The target is an MFS transporter from Gordonia bronchialis, possibly just one domain of it: MIFEPEPDDGPVEVSATYRVAEERHDEFLDAMAAVARSRRRTGARNWRLYRSGDEPDRFVEQFIVSSWSEYRRQHRDRWTSYDHDNVARVLAMTGSGEPDEEHLFTTDVR

Our starting binder is a nanobody of 124 residues: QVQLQQSGGGLVQAGGSLRLSCAASGRTSGIFVMGWFRQAPGKEREFVGGINLVTSRTTYADSVRGRFTISRDDAKATVYLQMNSLKPEDTAVYYCATSNLPYISRRSSEYDIWGQGTQVTVSS

Backbone model:
């Protein structure tokens, strides 16, 4: 990504994609409940988890943070080791070894 | 707060190899990613490669893919950059840096703590 967001840019829609083997779906959903609580506690709005209808092992976490600096502050300043461990547990279940994360900013349509 | 101490580097002939080290000390909790960047005189700092410390996944810039390898030694809290088949174009100051974001970013602005830098010079 070559676009450099300004600290006040926002709101930011964050989307993280996970691919999880079927035998781990229940464990993944339990772990994601803890991640959801961590994100909401530290500033996220409208948190949802989606399962792809086209790729049954693909899940997408989506949420909104008020600004780019707030998203950075969430991780840098507000997460405890418990929050870090919750996210780390979910990352360990993904088949790609890393979530595919996107950061989307509103743009005007004409 | 975490501190990063770099070592390795130096002068090497083209085609040679070097291994850079980045040792972390202090509070390392909350770190997901270690990245390597480099800066040649008169140029902007550029991404070289990175490692996700939870998953061990690595990513490399196209210019170094196949020649550079990132590895880790958790007992020493150290990440390494093995640089093989070095070219004069690899001459730069190399920096390691950490990020609390769960993905490997190629943008230096998303890294929080930086090592002091290590000079690598590749002679023809």

The site centers on the target's helical residues from Trp68 to Ala92, flanked by its N-terminal loop and a strand carrying Glu101 and His103. The nanobody's CDR1 and CDR2 lie near target His84 to Leu91, while CDR3 reaches across to Arg72 and Glu4. Numbering is sequential along each chain, with no antibody scheme. The structures are all models, so every effect on binding is a prediction, not a measurement.

## Step 1: Positions 32 and 104

Seemingly, F32N+I104Y has lower predicted affinity than the starting design. Binder Phe32 lies across target Trp79, His84, Val87, Ala88 and Leu91, whereas asparagine holds only His84. Binder Tyr104 gains packing and a backbone hydrogen bond with target Glu98, and the pose shifts. The lost hydrophobic cover is a plausible cost, though we cannot separate the two replacements.

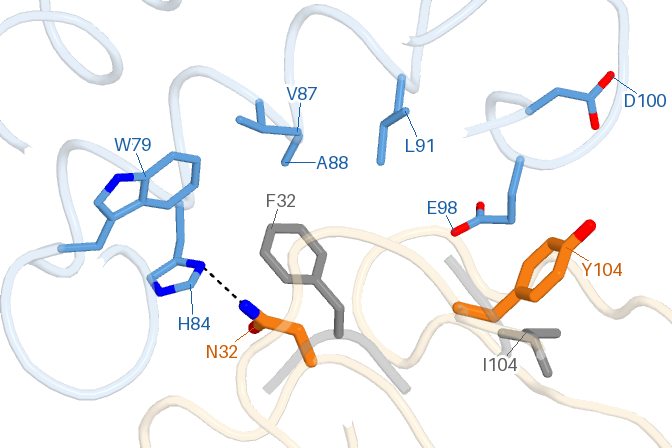
F32N+I104Y near target Trp79, His84, Leu91 and Glu98, with old side chains gray, new ones orange and target residues blue. Only one of the repeated predictions is pictured each time, with dashes for its possible hydrogen bonds; the text follows the consensus of the predictions, so the two can differ.

## Step 2: Positions 103 and 109

With Y103F+S109D, modelled binding suffers. Without its hydroxyl, binder residue 103 loses the hydrogen bond to target His103, though it adds packing on Tyr71. Binder residue 109 trades a hydrogen bond to target Glu4 for a salt bridge with Arg72. Meanwhile, binder Arg107 lets go of the target's Phe3 backbone and sits near the like-charged Arg72, which may offset that bridge.

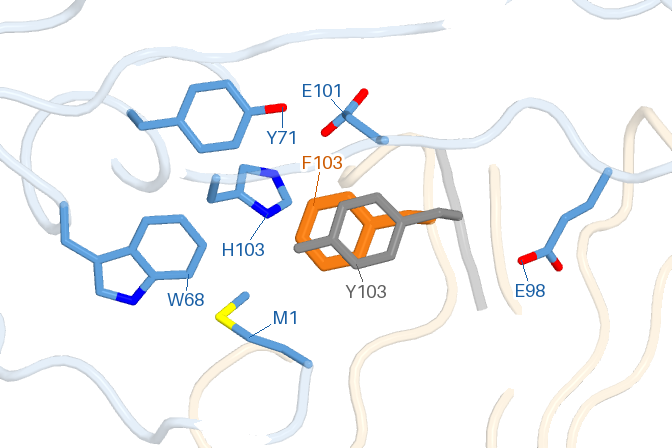
Y103F with target Tyr71, Glu101 and His103.

## Step 3: Positions 32 and 110

For F32L+E110Q, the computed verdict is unfavorable. Leucine at binder position 32 is still hydrophobic, yet it only grazes target His84, suggesting that this patch needs the breadth of a ring. Binder Gln110 stays against target Trp68 but lacks the earlier backbone hydrogen bond to Arg72, so either replacement could contribute.

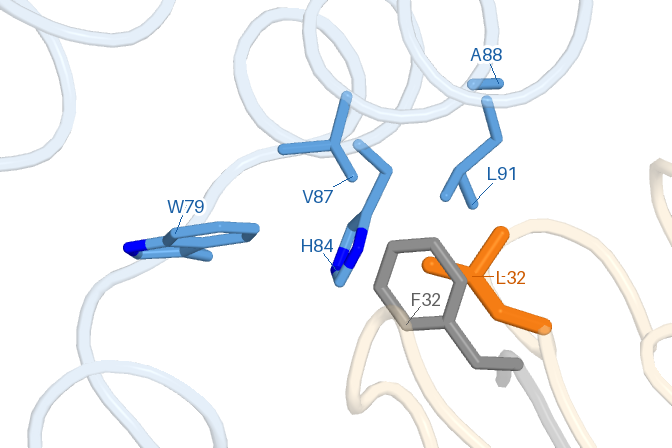
F32L with target Trp79, His84, Val87, Ala88 and Leu91.

## Step 4: Positions 102 and 112

P102L+D112H is predicted to weaken binding. In CDR3, Leu102 reaches beyond the proline's partner, target Val87, to His75 and Trp79. But binder Phe32 loses Trp79, and binder Leu101 loses Tyr71 and His75, as though crowded out. Binder His112 merely rests on target Arg76, where aspartate formed salt bridges with both Arg72 and Arg76.

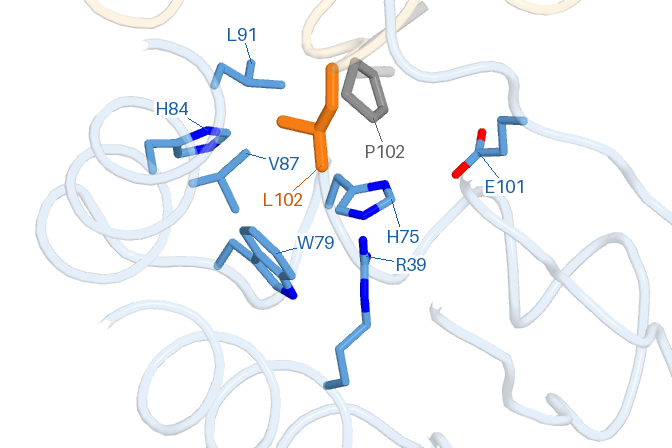
P102L with target His75, Trp79 and Val87.

## Step 5: Positions 103 and 108

The Y103F+S108R variant appears to have higher affinity in the model, and it becomes the best design so far. Binder Phe103 gives up target His103 and settles among Ala16, Tyr18, Leu91, Pro99, Asp100 and Glu101, a plausible home for a nonpolar ring. Binder Ser108 had no lasting partner, while arginine makes a salt bridge and a backbone hydrogen bond with target Glu4. Notice that Y103F also appeared in step 2, with different packing and the opposite outcome, so its context seems to matter.

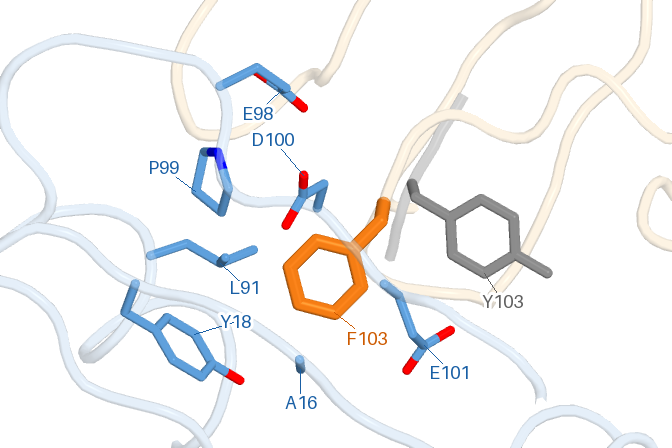
Y103F with target Ala16, Tyr18, Leu91 and Pro99.

## Step 6: Positions 32 and 112

With F32Y+D112I, predicted binding suffers badly against our new reference. Binder Tyr32 hydrogen-bonds to the backbone of target His84 and keeps Val87 and Leu91, but loses Trp79 and Ala88. Perhaps the hydroxyl keeps the ring from seating as before. Binder Ile112 still touches target Arg76 but cannot keep the salt bridge to Arg72.

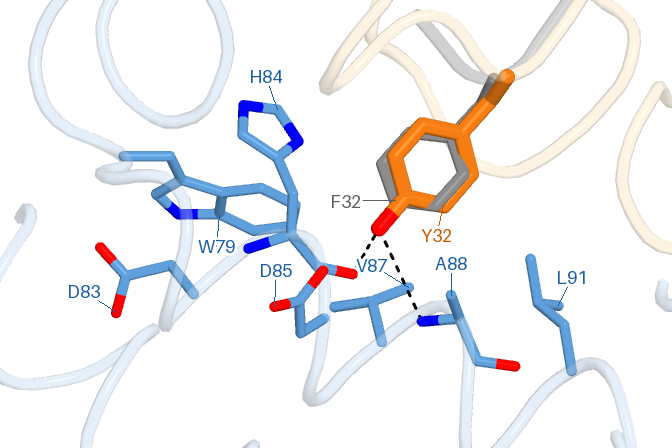
F32Y with target Trp79, His84, Val87, Ala88 and Leu91.

## Step 7: Positions 54 and 107

Looking at V54N+R107S, the computed verdict is strongly unfavorable. Binder Asn54 keeps the valine's contacts, but sets a polar amide against nonpolar target Ala88 and Leu91. Binder Arg107 had packed against target Ile2 and Glu4 and hydrogen-bonded to His103 and the Phe3 backbone, while serine reaches only Glu4. The pose shifts, suggesting that the long arginine may help anchor CDR3.

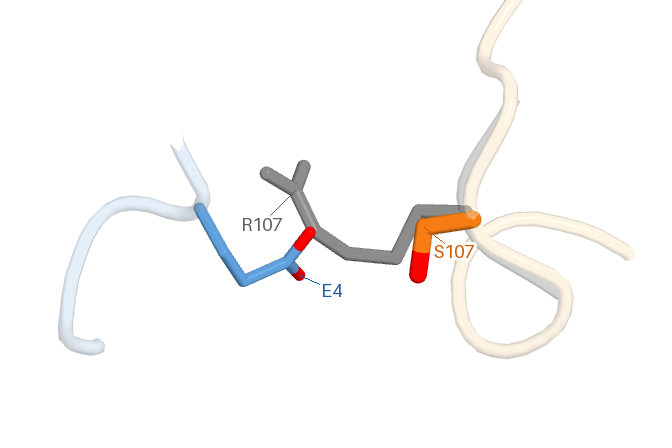
R107S beside target Glu4, with the old binder laid onto the new pose.

## Step 8: Positions 52 and 112

In the calculations, N52V+D112E weakens binding. Binder position 52 hardly meets the target with either side chain. Binder Glu112 keeps the salt bridge to target Arg72 and adds one to Arg76, which sounds attractive. However, binder Phe103 loses target Ala16, Tyr18 and Pro99, and that packing may be worth more than the extra charge pair.

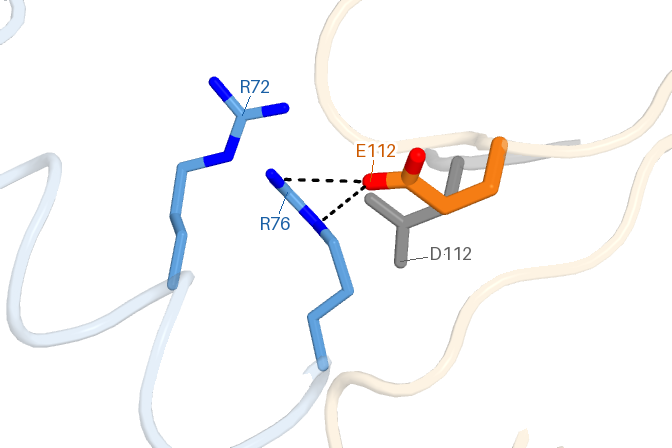
D112E with target Arg72 and Arg76.

## Step 9: Positions 30 and 57

The predicted affinity of G30I+R57K is about the same as that of the best design so far, so we keep neither replacement. Binder Gly30 only brushed target His84, and isoleucine now rests on Ser81. In CDR2, Lys57 touches target Gly97 where arginine touched Glu98. These look like modest exchanges at the rim.

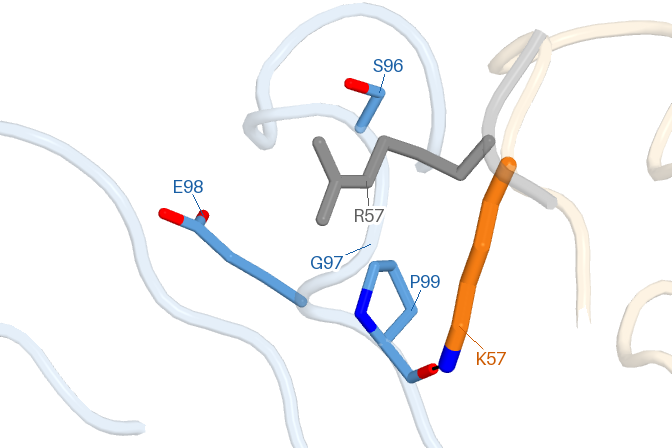
R57K with target Gly97 and Glu98.

## Step 10: Positions 54 and 108

With V54W+R108H, expected binding falls sharply, and the model cannot place the binder reliably. We therefore have no new contacts to read. Tryptophan may be too large where binder Val54 met target Ala88 and Leu91, and a mostly neutral histidine is a poor substitute for binder Arg108 opposite target Glu4.

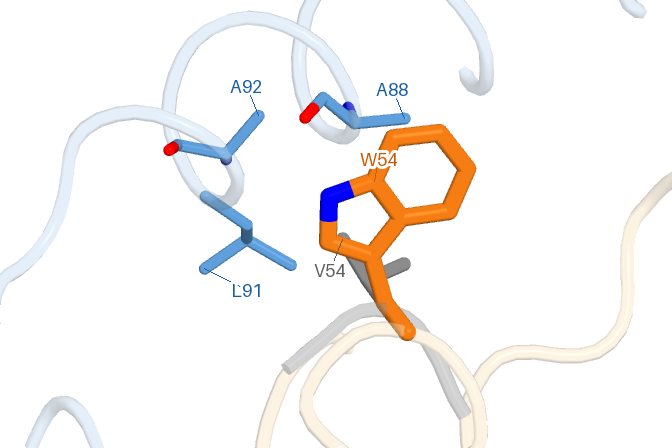
V54W with target Ala88, Leu91 and Ala92.

## Step 11: Positions 52 and 102

The modelled verdict on N52S+P102L is unfavorable. Binder Ser52 loses the asparagine's faint touch on target Leu91 and Glu98. Binder Leu102 adds target Trp79, but binder Phe32 loses Leu91 and, just as in step 4, binder Leu101 loses Tyr71 and His75. That repetition suggests the compact, rigid proline helps position its neighbors.

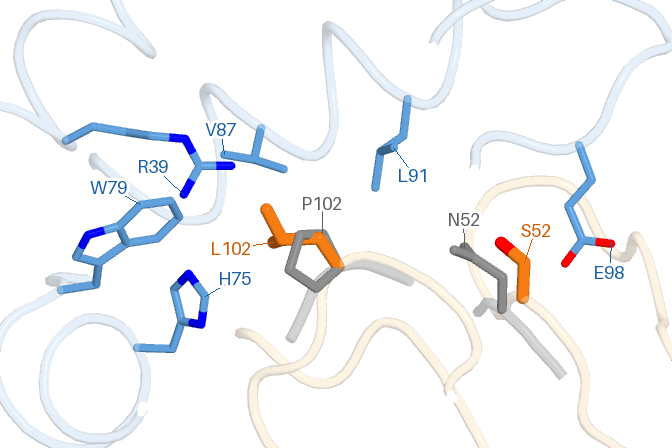
N52S+P102L with target Trp79, Val87, Leu91 and Glu98.

## Step 12: Position 101

L101D is predicted to strengthen binding, and we carry it forward. Here a single replacement earns the credit. Leucine packed against target Tyr71 and His75, and aspartate keeps His75 while hydrogen-bonding to Tyr71. Its binder neighbors gain too, with Asn100 meeting target Arg76 and Pro102 meeting Trp79. Together these gains apparently outweigh having the like-charged target Glu101 nearby.

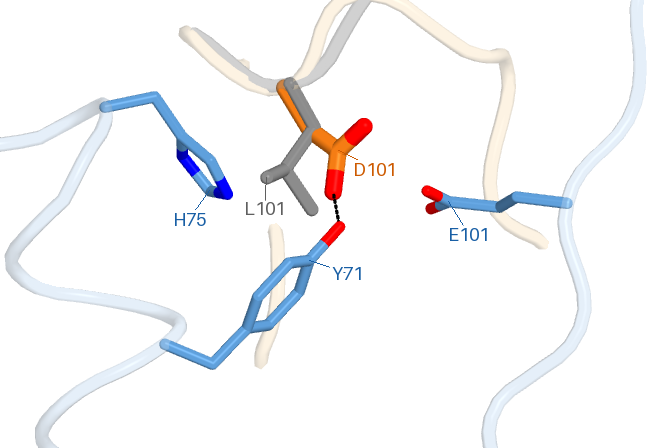
L101D with target Tyr71, His75 and Glu101.

## Step 13: Positions 30 and 110

G30L+E110L seems to raise affinity in the model, and it becomes the best design so far. Where glycine offered no side chain, binder Leu30 covers target Thr80, Ser81 and His84. Binder Leu110 keeps target Trp68, adds Tyr71, and removes a negative charge from beside target Glu101. That relief could matter with binder Asp101 also close by, but neither replacement is tested alone.

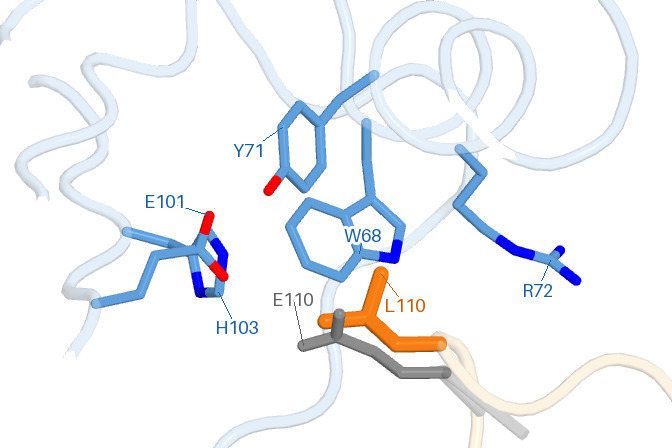
E110L with target Trp68, Tyr71 and Glu101.

## Step 14: Positions 55 and 111

With T55F+Y111K, predicted binding suffers severely, and no trustworthy pose emerges. Binder Thr55 sat against target Leu91, where a phenyl ring may not fit. Binder Tyr111 had no stable partner on the target, though it might support the CDR3 loop itself. Contacts cannot settle the cause here.

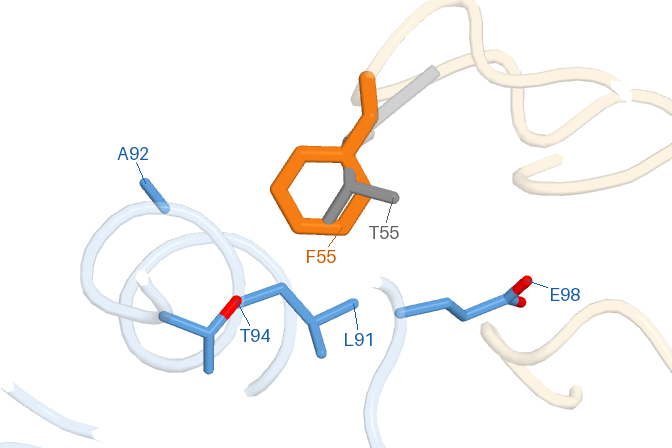
T55F with target Leu91, Ala92, Thr94 and Glu98.

## Step 15: Position 109

For S109A, the computed verdict is roughly neutral, and the serine stays. Binder Ala109 loses the hydrogen bonds to target Glu4 and Trp68 but keeps the backbone bond to Arg72. Binder Arg107 and Arg108 also shed some contacts. The hydroxyl thus seems dispensable, perhaps because water competes well for its partners.

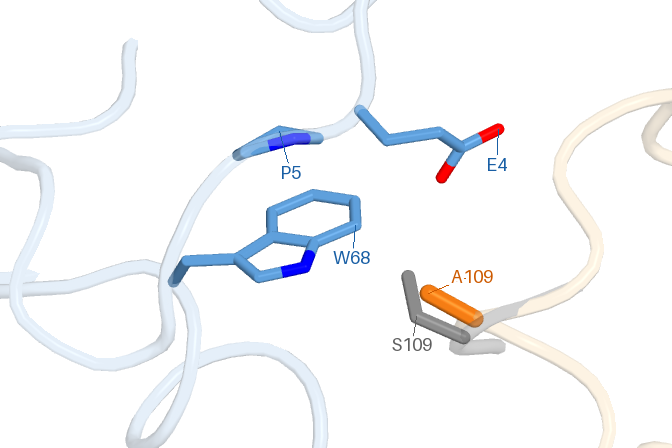
S109A with target Glu4, Pro5 and Trp68.

## Step 16: Positions 100 and 106

N100T+R106K is predicted to leave binding about unchanged, and we do not adopt it. Binder Thr100 extends the asparagine's hydrogen bonding and packing from target His75 to Arg76, while binder Lys106 lies on target Ile2 as arginine did. Losses in CDR1, at target Thr80 and His84, may cancel the gain.

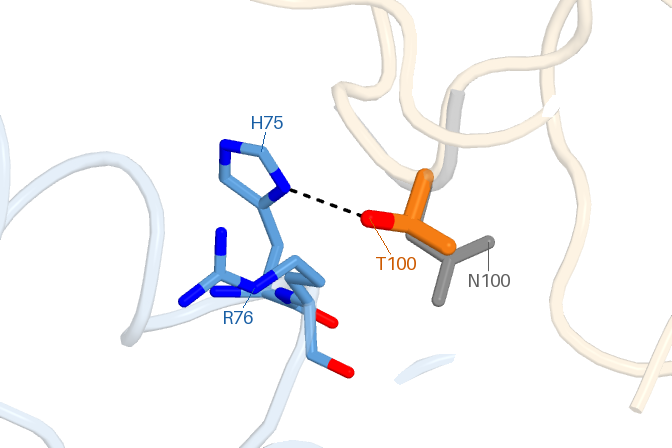
N100T with target His75 and Arg76.

## Step 17: Positions 32 and 55

The F32S+T55L variant has far lower predicted affinity than the best design so far. Binder Ser32 offers only a hydrogen bond to target His84 in place of the ring's broad packing. Binder Leu55 adds target Ala92, but binder Val54 loses Leu91 and CDR1 loosens around Thr80 and His84. Stripping the hydrophobic patch is again a likely cost.

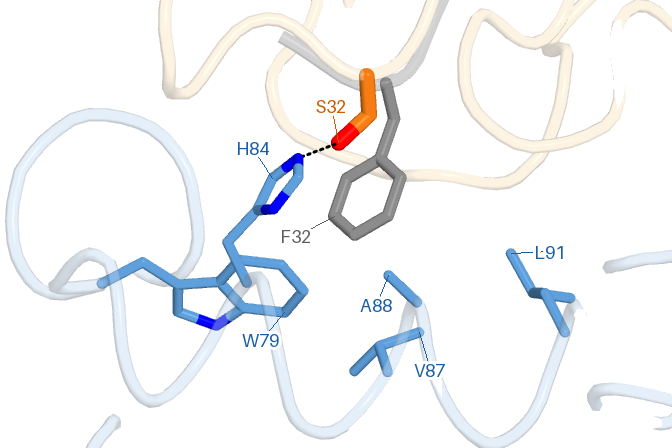
F32S with target Trp79, His84, Val87, Ala88 and Leu91.

## Step 18: Positions 29 and 112

With S29D+D112G, modelled binding is essentially unaffected, and the best design so far stands. Binder residue 29 swaps a backbone hydrogen bond to target His84 for a hydrogen bond to Ser81. Binder Gly112 gives up the salt bridge with target Arg72, while binder Ser109 gains a backbone bond to Arg76. Unless these gains mask its loss, that bridge matters less than steps 4 and 6 might suggest.

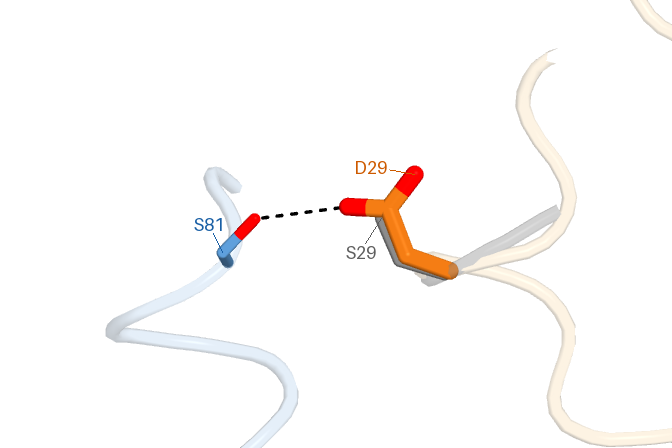
S29D with target Ser81.

## What this target wants

The best design overall comes from step 13. It carries G30L+L101D+Y103F+S108R+E110L and is predicted to bind far better than the starting nanobody, with a confidently modelled interface.

Here is its sequence: QVQLQQSGGGLVQAGGSLRLSCAASGRTSLIFVMGWFRQAPGKEREFVGGINLVTSRTTYADSVRGRFTISRDDAKATVYLQMNSLKPEDTAVYYCATSNDPFISRRRSLYDIWGQGTQVTVSS

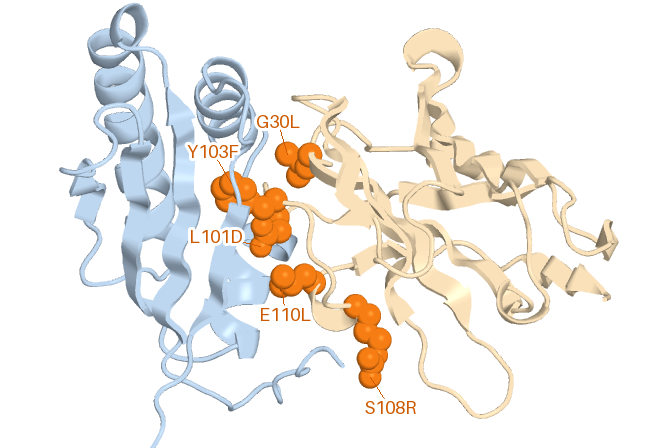
The whole final complex, with the target pale blue, the binder pale orange and side chains that differ from the start as orange spheres.

The predictions favor nonpolar packing at several points. Keep binder Phe32 over the target patch from Trp79 to Leu91, with the small Val54 and Thr55 beside it and Pro102 against Val87. Binder Phe103 appears to suit the target surface around Ala16, Tyr18 and Pro99. Leucines at binder positions 30 and 110, favored as a pair, cover the target around Ser81 and at Trp68 and Tyr71.

For polar contacts, the models favor binder Asp101 facing target Tyr71, the only gain traced to a single replacement. They also favor long, basic Arg107 and Arg108 along the target's N-terminal loop near Glu4. Binder positions 29, 57, 100, 106 and 109 look more tolerant, and Asp112 is worth keeping without being clearly essential.

The predictions argue against replacing binder Phe32 or Pro102, putting large rings at 54 or 55, or shortening those arginines, although all of that evidence comes from paired replacements. Above all, they discourage adding a hydrogen bond or salt bridge at the expense of packing already in place.